# Side-chain preferences of an antibody against a *Linum tenue* pectinesterase inhibitor domain

The target is a pectinesterase inhibitor domain-containing protein from *Linum tenue*, of which this sequence may represent one domain. The binder is an antibody Fv. All structures and binding changes described here are computational predictions, not experimental observations.

Target sequence: MEDLVGVSMKLTARNATRIVKRISRMLITRGAAMDPYCRHALGDCLELYADAKGELNDAAKDVFEYRDCFKANVEVSAAMDSASTCEDGFRERRYRSGHPLAVENEVFFRLTAVLLSFINMLHYN

Starting Fv: VH: QVQLQQSGAELMKPGASVKISCKATGYTSRRNTIEWVKQRPGHGLEWIGEIEPRFGIIHYNEKFKGKATFTADKSSNTAYMQLSSLTSEDSAVYYCARNDLKSLSAKFYWGQGTSVTVSS VL: DIKMTQSPSSMYASLGERVTITCKASQDIEDFLNWFQQKPGKSPKTLIYRATNLMDGVPSRFSGSGSGQDYSLTISSLEYEDMGIYYCLQYNKFPYTFGSGTKLEIK

Folding the sequences together gives this model.
């Protein structure tokens, strides 16, 4: 079970890193021509996913160094909320679907859900 | 309350380079940009560009590409603008402004200005 | 680039008078417009952000209005301390662009 948690954490953190890089690249290359609502929503998402990277790193320490699956659950849940909060930001700005991070938000949410499931299994066992 | 402190006045020779600092103190939001603005008598205010200091995202006004270069030091909350190959056209007061981006507001908090004079 | 046409370039007004300064953008800027005041020898001060929102500490006699391409700053009752140069700024699209300024003088 620890091996599955470790692999899932690594995959989820790599996914967050790819999202941060993708958003940064979009803002650098297309930000000048981009609709201001989209540009600001991407900026908010950039901050959210960068924070999620930190939360996942902390969760890994809490599982493997401190043996605190409860605290790790809280931290991964906070990382999961980054996808939801990013999605809500686009909806508030007239982007209900077809915005540039819809797929990324869905995938990250699912990865964190799987990771939470593995952390809970480790805790009960 | 946000306060911006800019470096002092500069008297420069043509062809030289100058680096202006802009240090933020006080309560600051996490998400912001530092805007750079030029003011010459008779030319009003011109936007030079901006830097987002956490992720290093930079936008230059095309007019100032090659002239201005932005950097930031996160550990000291200081942004920098370097002006290269100075001419008399670069003599101006230069402002930094912190642009707080919460809720699309663009609340600008201005530094005190840095006078750059380029003489023969 | 979005051109900001600001008018008048200068004006004289009396204490207590209602003053209106306008900015016209060359295209729709979706209320992404700020108003600034600059007194002699001082840095600019933000008065209005997002077309209509008053910055904290700015007197309520200042107000912003407009939409699309046409924006106005109004001083409901001019006071002596309101002398200075007023600028608009659009931040809808890069590059950000300022109006040419309005010098407000009191008789």
């Amino acid at each position: 079970m620890e091996d599955l948690v470790g692999v899932s954490m690594k995959l989820t953190a790599r996914n967050a890193t790819r999202i941060v890089k993708r958003i940064s690249r979009m803002l650098i290359t297309r930000g000048a021509a981009m609709d201001p609502y989209c540009r600001h929503a991407l900026g908010d998402c950039l901050e959210l996913y960068a924070d999620a990277k930190g939360e996942l790193n902390d969760a890994a320490k809490d599982v493997f160094e401190y043996r605190d699956c409860f605290k790790a659950n809280v931290e991964v849940s906070a990382a999961m909320d980054s996808a939801s909060t990013c999605e809500d930001g686009f909806r508030e700005r007239r982007y209900r679907s077809g915005h540039p991070l819809a797929v990324e938000n869905e995938v990250f949410f699912r990865l964190t859900a799987v990771l939470l499931s593995f952390i809970n299994m480790l805790h009960y066992n | 309350q946000v306060q911006l402190q800019q470096s002092g006045a500069e008297l420069m020779k043509p062809g030289a380079s100058v680096k202006i600092s802009c240090k933020a103190t006080g309560y600051t939001s996490r998400r912001n940009t530092i805007e750079w603005v030029k003011q010459r008598p008779g030319h009003g205010l011109e936007w030079i560009g901006e830097i987002e200091p956490r992720f290093g995202i930079i936008h230059y006004n095309e007019k100032f590409k090659g002239k201005a270069t932005f950097t930031a030091d996160k550990s000291s909350n200081t942004a920098y603008m370097q002006l290269s190959s100075l001419t008399s056209e670069d003599s101006a007061v230069y402002y930094c402004a912190r642009n707080d981006l919460k809720s699309l507001s663009a609340k600008f908090y201005w530094g005190q200005g840095t006078s750059v004079t380029v003489s023969s | 680039d979005i051109k900001m046409t600001q008018s008048p370039s200068s004006m004289y007004a009396s204490l207590g008078e209602r003053v209106t300064i306008t900015c016209k953008a060359s295209q729709d800027i979706e209320d992404f417009l700020n108003w600034f005041q600059q007194k002699p020898g001082k840095s600019p001060k933000t008065l209005i952000y997002r077309a209509t929102n008053l910055m904290d500490g700015v007197p309520s006699r200042f107000s912003g209005s407009g939409s699309g391409q046409d924006y106005s700053l109004t001083i409901s009752s001019l006071e002596y301390e309101d002398m200075g140069i007023y600028y608009c700024l659009q931040y809808n699209k890069f590059p950000y662009t300022f109006g040419s300024g309005t010098k407000l003088e009191i008789k």

The site is helical. It includes the nonpolar Leu27, Ile28, Gly31 and Ala32, a stretch containing Pro36, Tyr37, Arg39 and His40, and an acidic patch where Asp44, Glu47 and Asp51 lie beside Leu46 and Ala50.

Antibody residues carry H: or L: for the heavy or light chain and are numbered sequentially along each; target residues have no prefix. Each trial mutates the template, the best design so far.

## CDR-H2 and CDR-L3 at the nonpolar patch

The first trial, H:Ile57→Leu, alters a CDR-H2 residue resting on Leu27 and Ile28. Predicted affinity falls sharply, and the model cannot place the antibody reliably. The two side chains are equally large and both hydrophobic, so isoleucine's β-branched shape probably matters.

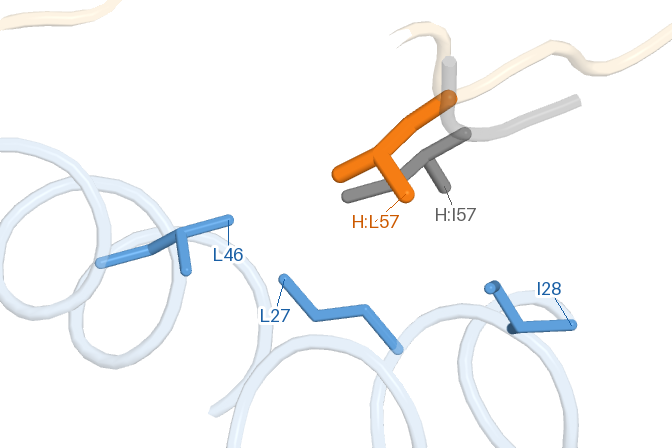
H:Ile57→Leu beside Leu27, Ile28 and Leu46, with the old side chain gray, the new one orange and target residues blue. In every panel, a dashed line is a polar contact in that particular model; the discussion ignores those that don't recur across predictions.

L:Phe94→Tyr adds a hydroxyl to a CDR-L3 ring that lies against Gly31, Ala32 and Arg39. The variant ranks worse. Tyrosine keeps Ala32 and Arg39 but leaves Gly31, while Glu47 loses its salt bridges to H:Arg30 and H:Arg54 and gains contact with H:Arg31. Accommodating the hydroxyl may shift the whole antibody.

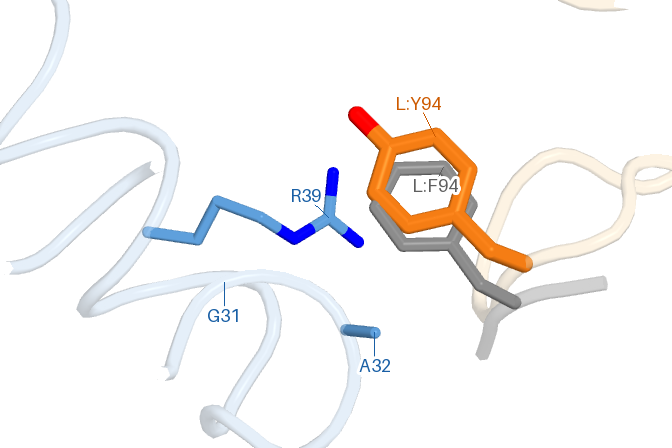
L:Phe94→Tyr with Gly31, Ala32 and Arg39.

H:Ile57→Phe offers Leu27 and Ile28 an aromatic ring in place of their aliphatic partner. It scores far below the template, with no dependable binding geometry. As with leucine, hydrophobicity alone seems insufficient.

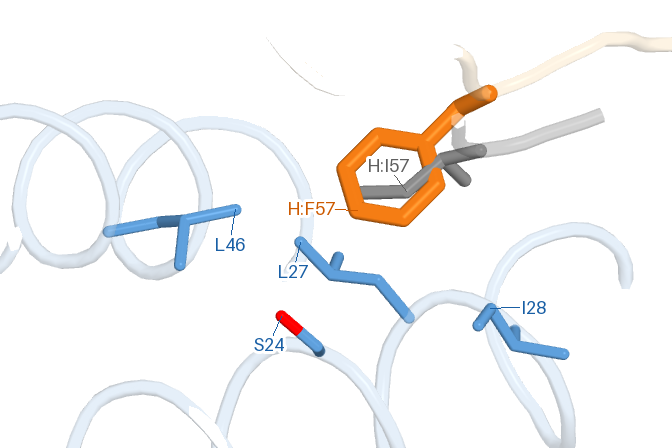
H:Ile57→Phe among Ser24, Leu27, Ile28 and Leu46.

## CDR-H1 at the acidic patch

H:Arg30→Tyr replaces a residue that lies against Glu47 and forms salt bridges with it and Asp51. The variant comes out far behind in the prediction, and its placement is uncertain. A neutral ring presumably cannot supply the charge that complements these carboxylates.

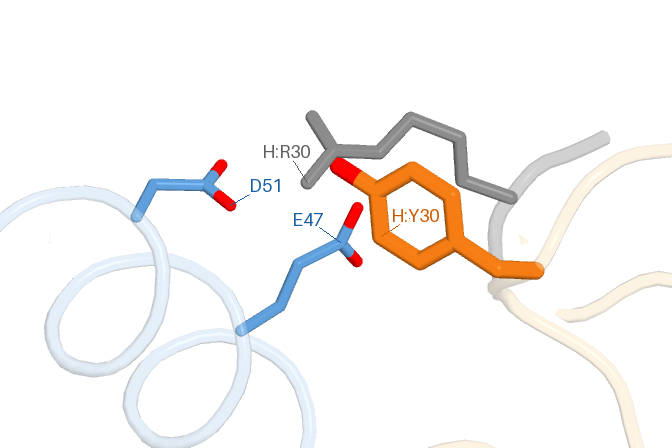
H:Arg30→Tyr overlaid on the template's pose, with Glu47 and Asp51.

Next door, H:Arg31→Thr shortens a side chain that covers Gly43 and Asp44 and pairs with the latter's charge. Predicted affinity again drops steeply, leaving no trustworthy complex. Threonine likely lacks both the reach and the charge to engage Asp44.

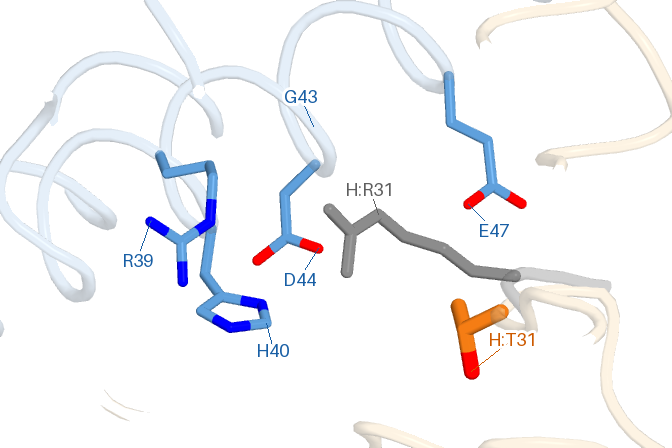
H:Arg31→Thr overlaid on the template's pose, near His40, Gly43, Asp44 and Glu47.

## CDR-H3 and the aromatic contacts

H:Ser103→Asp puts a negative charge at a CDR-H3 position with no persistent target contact. The design ranks better and becomes the template. Aspartate makes no lasting contact either, and the H:Arg30 salt bridge to Glu47 disappears, so the contacts do not explain the gain.

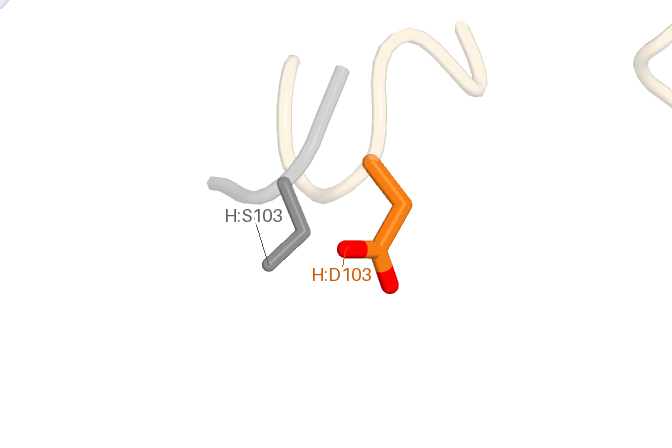
H:Ser103→Asp, with no target residue close enough to be drawn.

In CDR-L1, L:Phe32→Glu exchanges a ring stacked against Pro36 and Tyr37 for a carboxylate. This scores far below the template, and no convincing arrangement emerges. Proline and tyrosine offer ring surfaces that probably suit an aromatic partner much better than a charge, which is costly to bury.

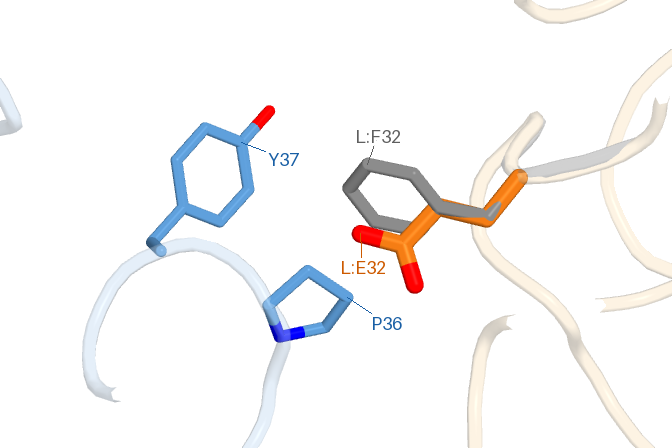
L:Phe32→Glu overlaid on the template's pose, with Pro36 and Tyr37.

H:Phe55→Gln changes the CDR-H2 ring that covers Leu46, Glu47 and Ala50. The predicted loss of affinity is large, and the docking becomes unreliable. A flexible polar amide is likely a poor cover for leucine and alanine.

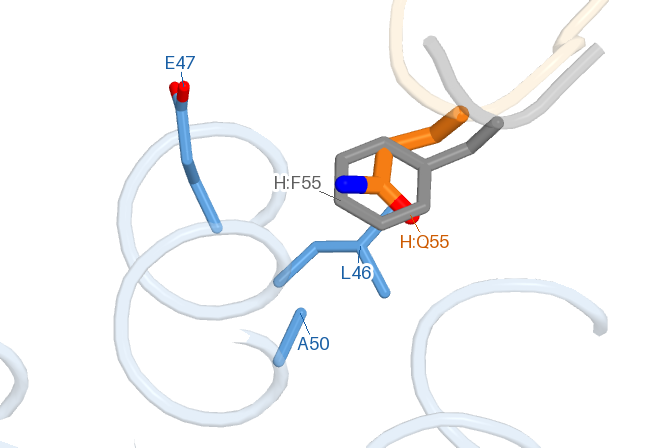
H:Phe55→Gln with Leu46, Glu47 and Ala50.

H:Leu104→Trp enlarges a CDR-H3 residue nestled against Pro36, Tyr37 and His40. The variant ranks worse, although tryptophan keeps these partners and also reaches Arg93. The indole may fit less comfortably than leucine: touching more of the target need not improve a design.

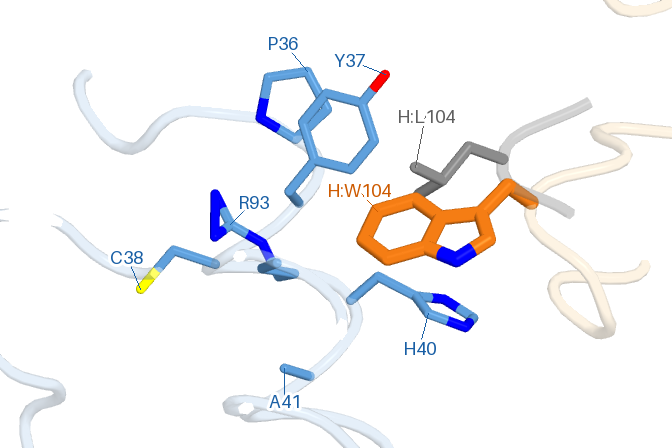
H:Leu104→Trp among Pro36, Tyr37, His40 and Arg93.

L:Phe94→Gln removes the ring beside Gly31, Ala32 and Arg39. It comes out behind in the prediction. Only Ala32 remains in contact, suggesting that glutamine cannot replace the broad, flat surface of phenylalanine.

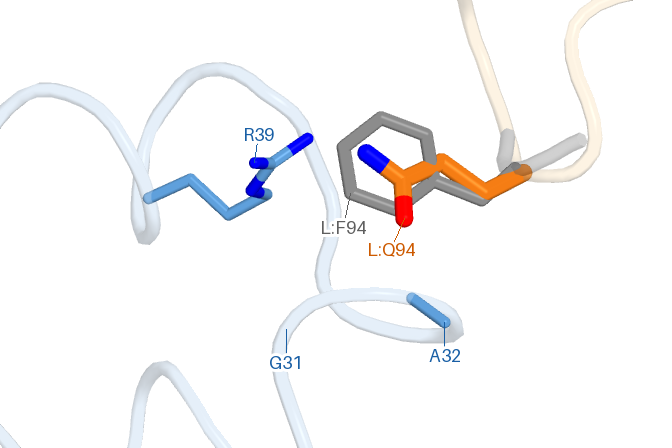
L:Phe94→Gln with Gly31, Ala32 and Arg39.

H:Phe55→Arg brings a positive charge to the position facing Leu46, Glu47 and Ala50. Predicted affinity falls a long way, and the model settles on no credible complex. Despite the nearby acids, this spot appears to need nonpolar packing more than another cation.

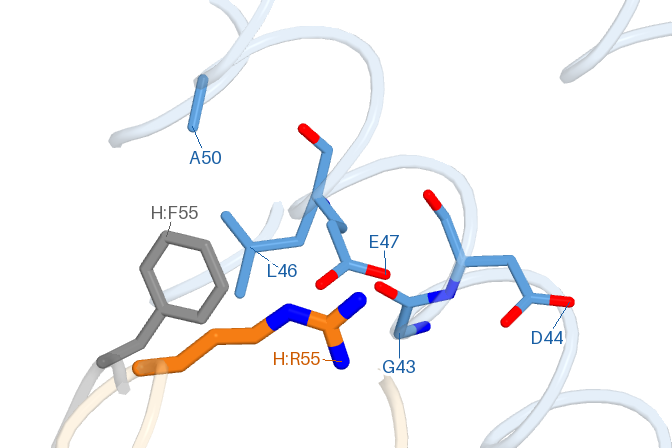
H:Phe55→Arg overlaid on the template's pose, near Asp44, Leu46, Glu47 and Ala50.

H:Leu104→Gly deletes the side chain that meets Pro36, Tyr37 and His40. The design ranks far worse. Glycine only grazes these residues, and new contacts elsewhere do not compensate: L:Arg50 leans on Tyr37, L:Tyr91 on Pro36, and L:Tyr96 hydrogen-bonds to Arg39. Together with the tryptophan result, this suggests a space best filled by a medium-sized hydrophobe.

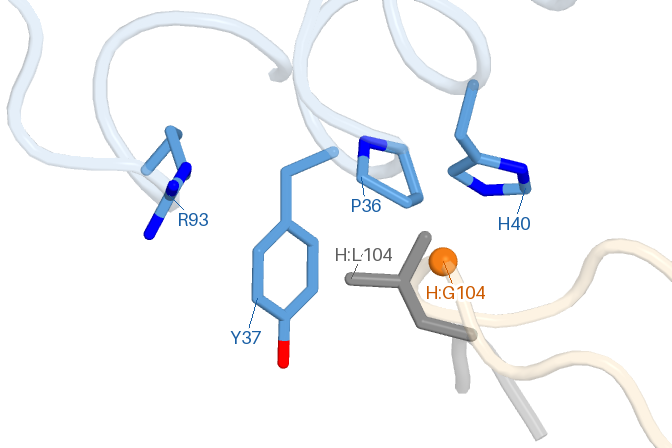
H:Leu104→Gly with Pro36, Tyr37, His40 and Arg93.

## Around Arg39 and along CDR-H2

L:Tyr96→Trp changes a CDR-L3 residue that only brushes Arg39. It scores above the template and is carried forward alongside H:Asp103. Tryptophan has no sustained target contact, so any benefit is probably indirect, perhaps through packing between the antibody's loops.

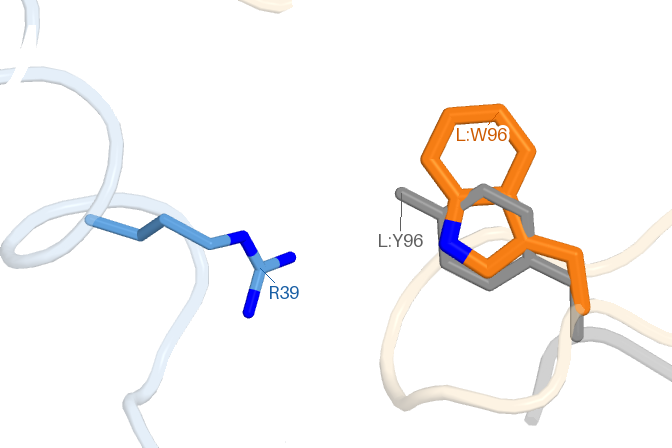
L:Tyr96→Trp near Arg39.

H:Phe55→Trp places a larger ring where phenylalanine meets Leu46, Glu47 and Ala50. Predicted affinity falls. Tryptophan retains Leu46 and Ala50, reaches Val20 and hydrogen-bonds to Glu47, which H:Arg54 now also rests against. However, H:Glu52 ends up near Glu47, and repulsion between them may outweigh the gains. The smaller penalty than with glutamine or arginine fits a preference for an aromatic ring.

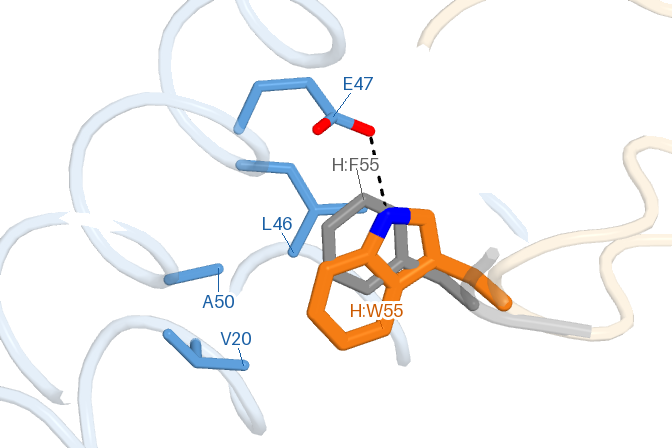
H:Phe55→Trp with Val20, Leu46, Glu47 and Ala50.

H:His59→Tyr alters a CDR-H2 residue hydrogen-bonded to the backbone of Leu27. The variant comes out ahead in the prediction and becomes the template. Tyrosine preserves that bond and adds packing against Gly31, Ala32 and Arg39, while L:Phe94 gives up Gly31. The advantage likely comes from one side chain providing both a polar anchor and a wider contact surface.

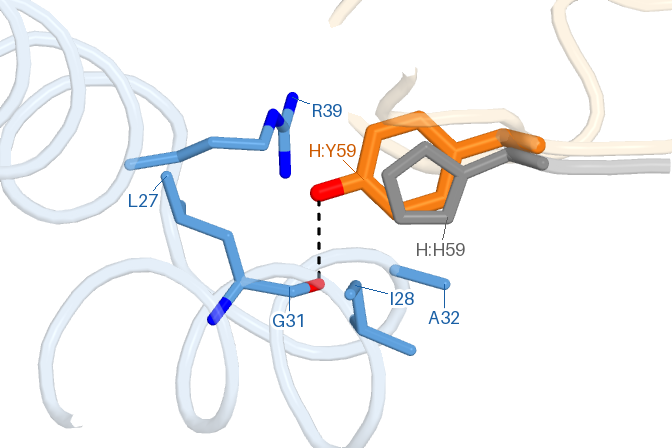
H:His59→Tyr with Leu27, Ile28, Gly31, Ala32 and Arg39.

L:Phe94→Tyr is tried again on this template, where the phenylalanine touches Ala32 and Arg39. It now ranks far worse, with no reliable placement. H:Tyr59 shares this patch and L:Trp96 lies in the same loop, so there may be even less room for the hydroxyl than before.

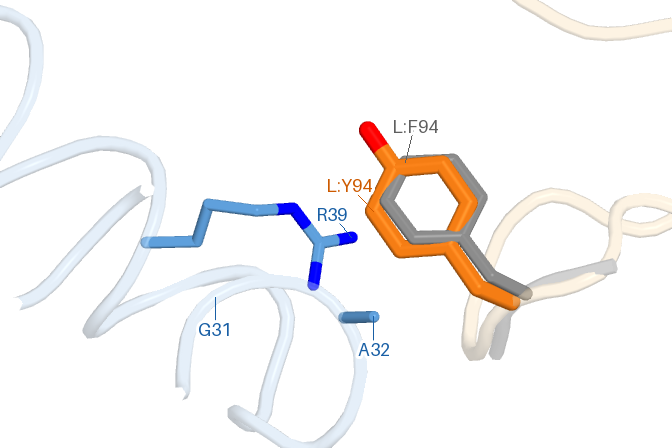
L:Phe94→Tyr overlaid on the template's pose, with Gly31, Ala32 and Arg39.

L:Asn92→Arg lengthens a CDR-L3 residue that skims Pro36 and Arg39. Predicted affinity is essentially unchanged, and the template keeps asparagine. Arginine settles against Pro36, but this apparently peripheral contact brings no net benefit.

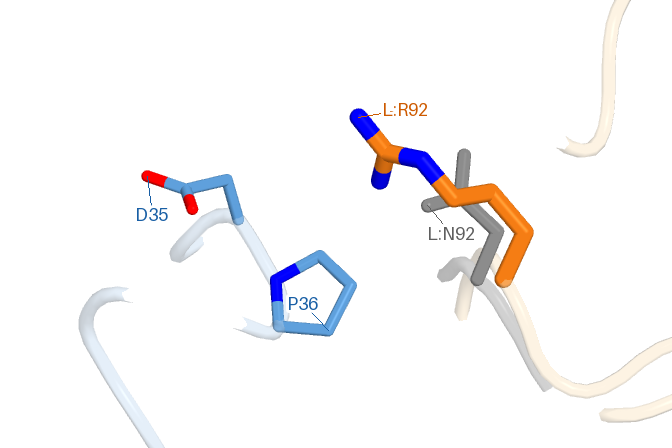
L:Asn92→Arg near Asp35 and Pro36.

## The assembled interface

The best design combines H:Ser103→Asp, L:Tyr96→Trp and H:His59→Tyr. It ranks far better than the starting antibody, and its interface is predicted with confidence.

Final Fv: VH: QVQLQQSGAELMKPGASVKISCKATGYTSRRNTIEWVKQRPGHGLEWIGEIEPRFGIIYYNEKFKGKATFTADKSSNTAYMQLSSLTSEDSAVYYCARNDLKDLSAKFYWGQGTSVTVSS VL: DIKMTQSPSSMYASLGERVTITCKASQDIEDFLNWFQQKPGKSPKTLIYRATNLMDGVPSRFSGSGSGQDYSLTISSLEYEDMGIYYCLQYNKFPWTFGSGTKLEIK

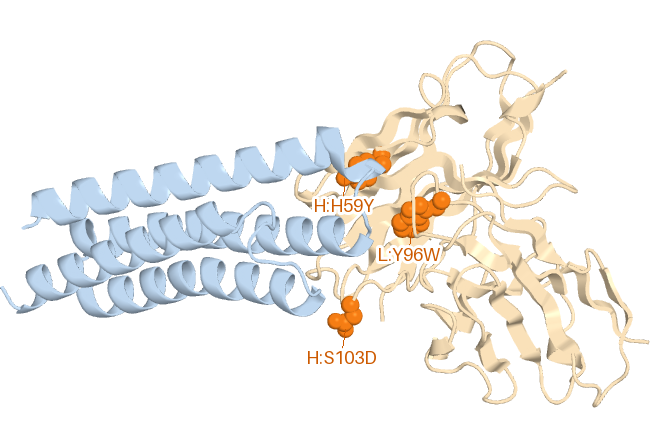
The final complex, with the target pale blue, the antibody pale orange and side chains that differ from the start as orange spheres.

At the acidic patch, the predictions favor long, positively charged side chains. H:Arg31 pairs with Asp44 and hydrogen-bonds to His40, while H:Arg54, never itself mutated, bridges Glu47 and Asp51. H:Arg30 makes no steady contact in the final model, but replacing it with tyrosine was very costly in the starting design.

Elsewhere they favor closely fitted nonpolar side chains: β-branched H:Ile57 on Leu27 and Ile28, H:Phe55 on Leu46 and Ala50, medium-sized H:Leu104 and aromatic L:Phe32 on Pro36 and Tyr37, and L:Phe94 on Ala32 and Arg39. Tyrosine suits H:59, where it combines packing with a backbone hydrogen bond. H:Asp103 and L:Trp96 are also preferred, for reasons the contacts leave open.

The changes to avoid, according to the predictions, are removing the CDR-H1 charges, making the contacting phenylalanines polar or charged, reshaping H:Ile57, emptying position H:104, and enlarging H:55 or H:104 to tryptophan merely to reach more of the target.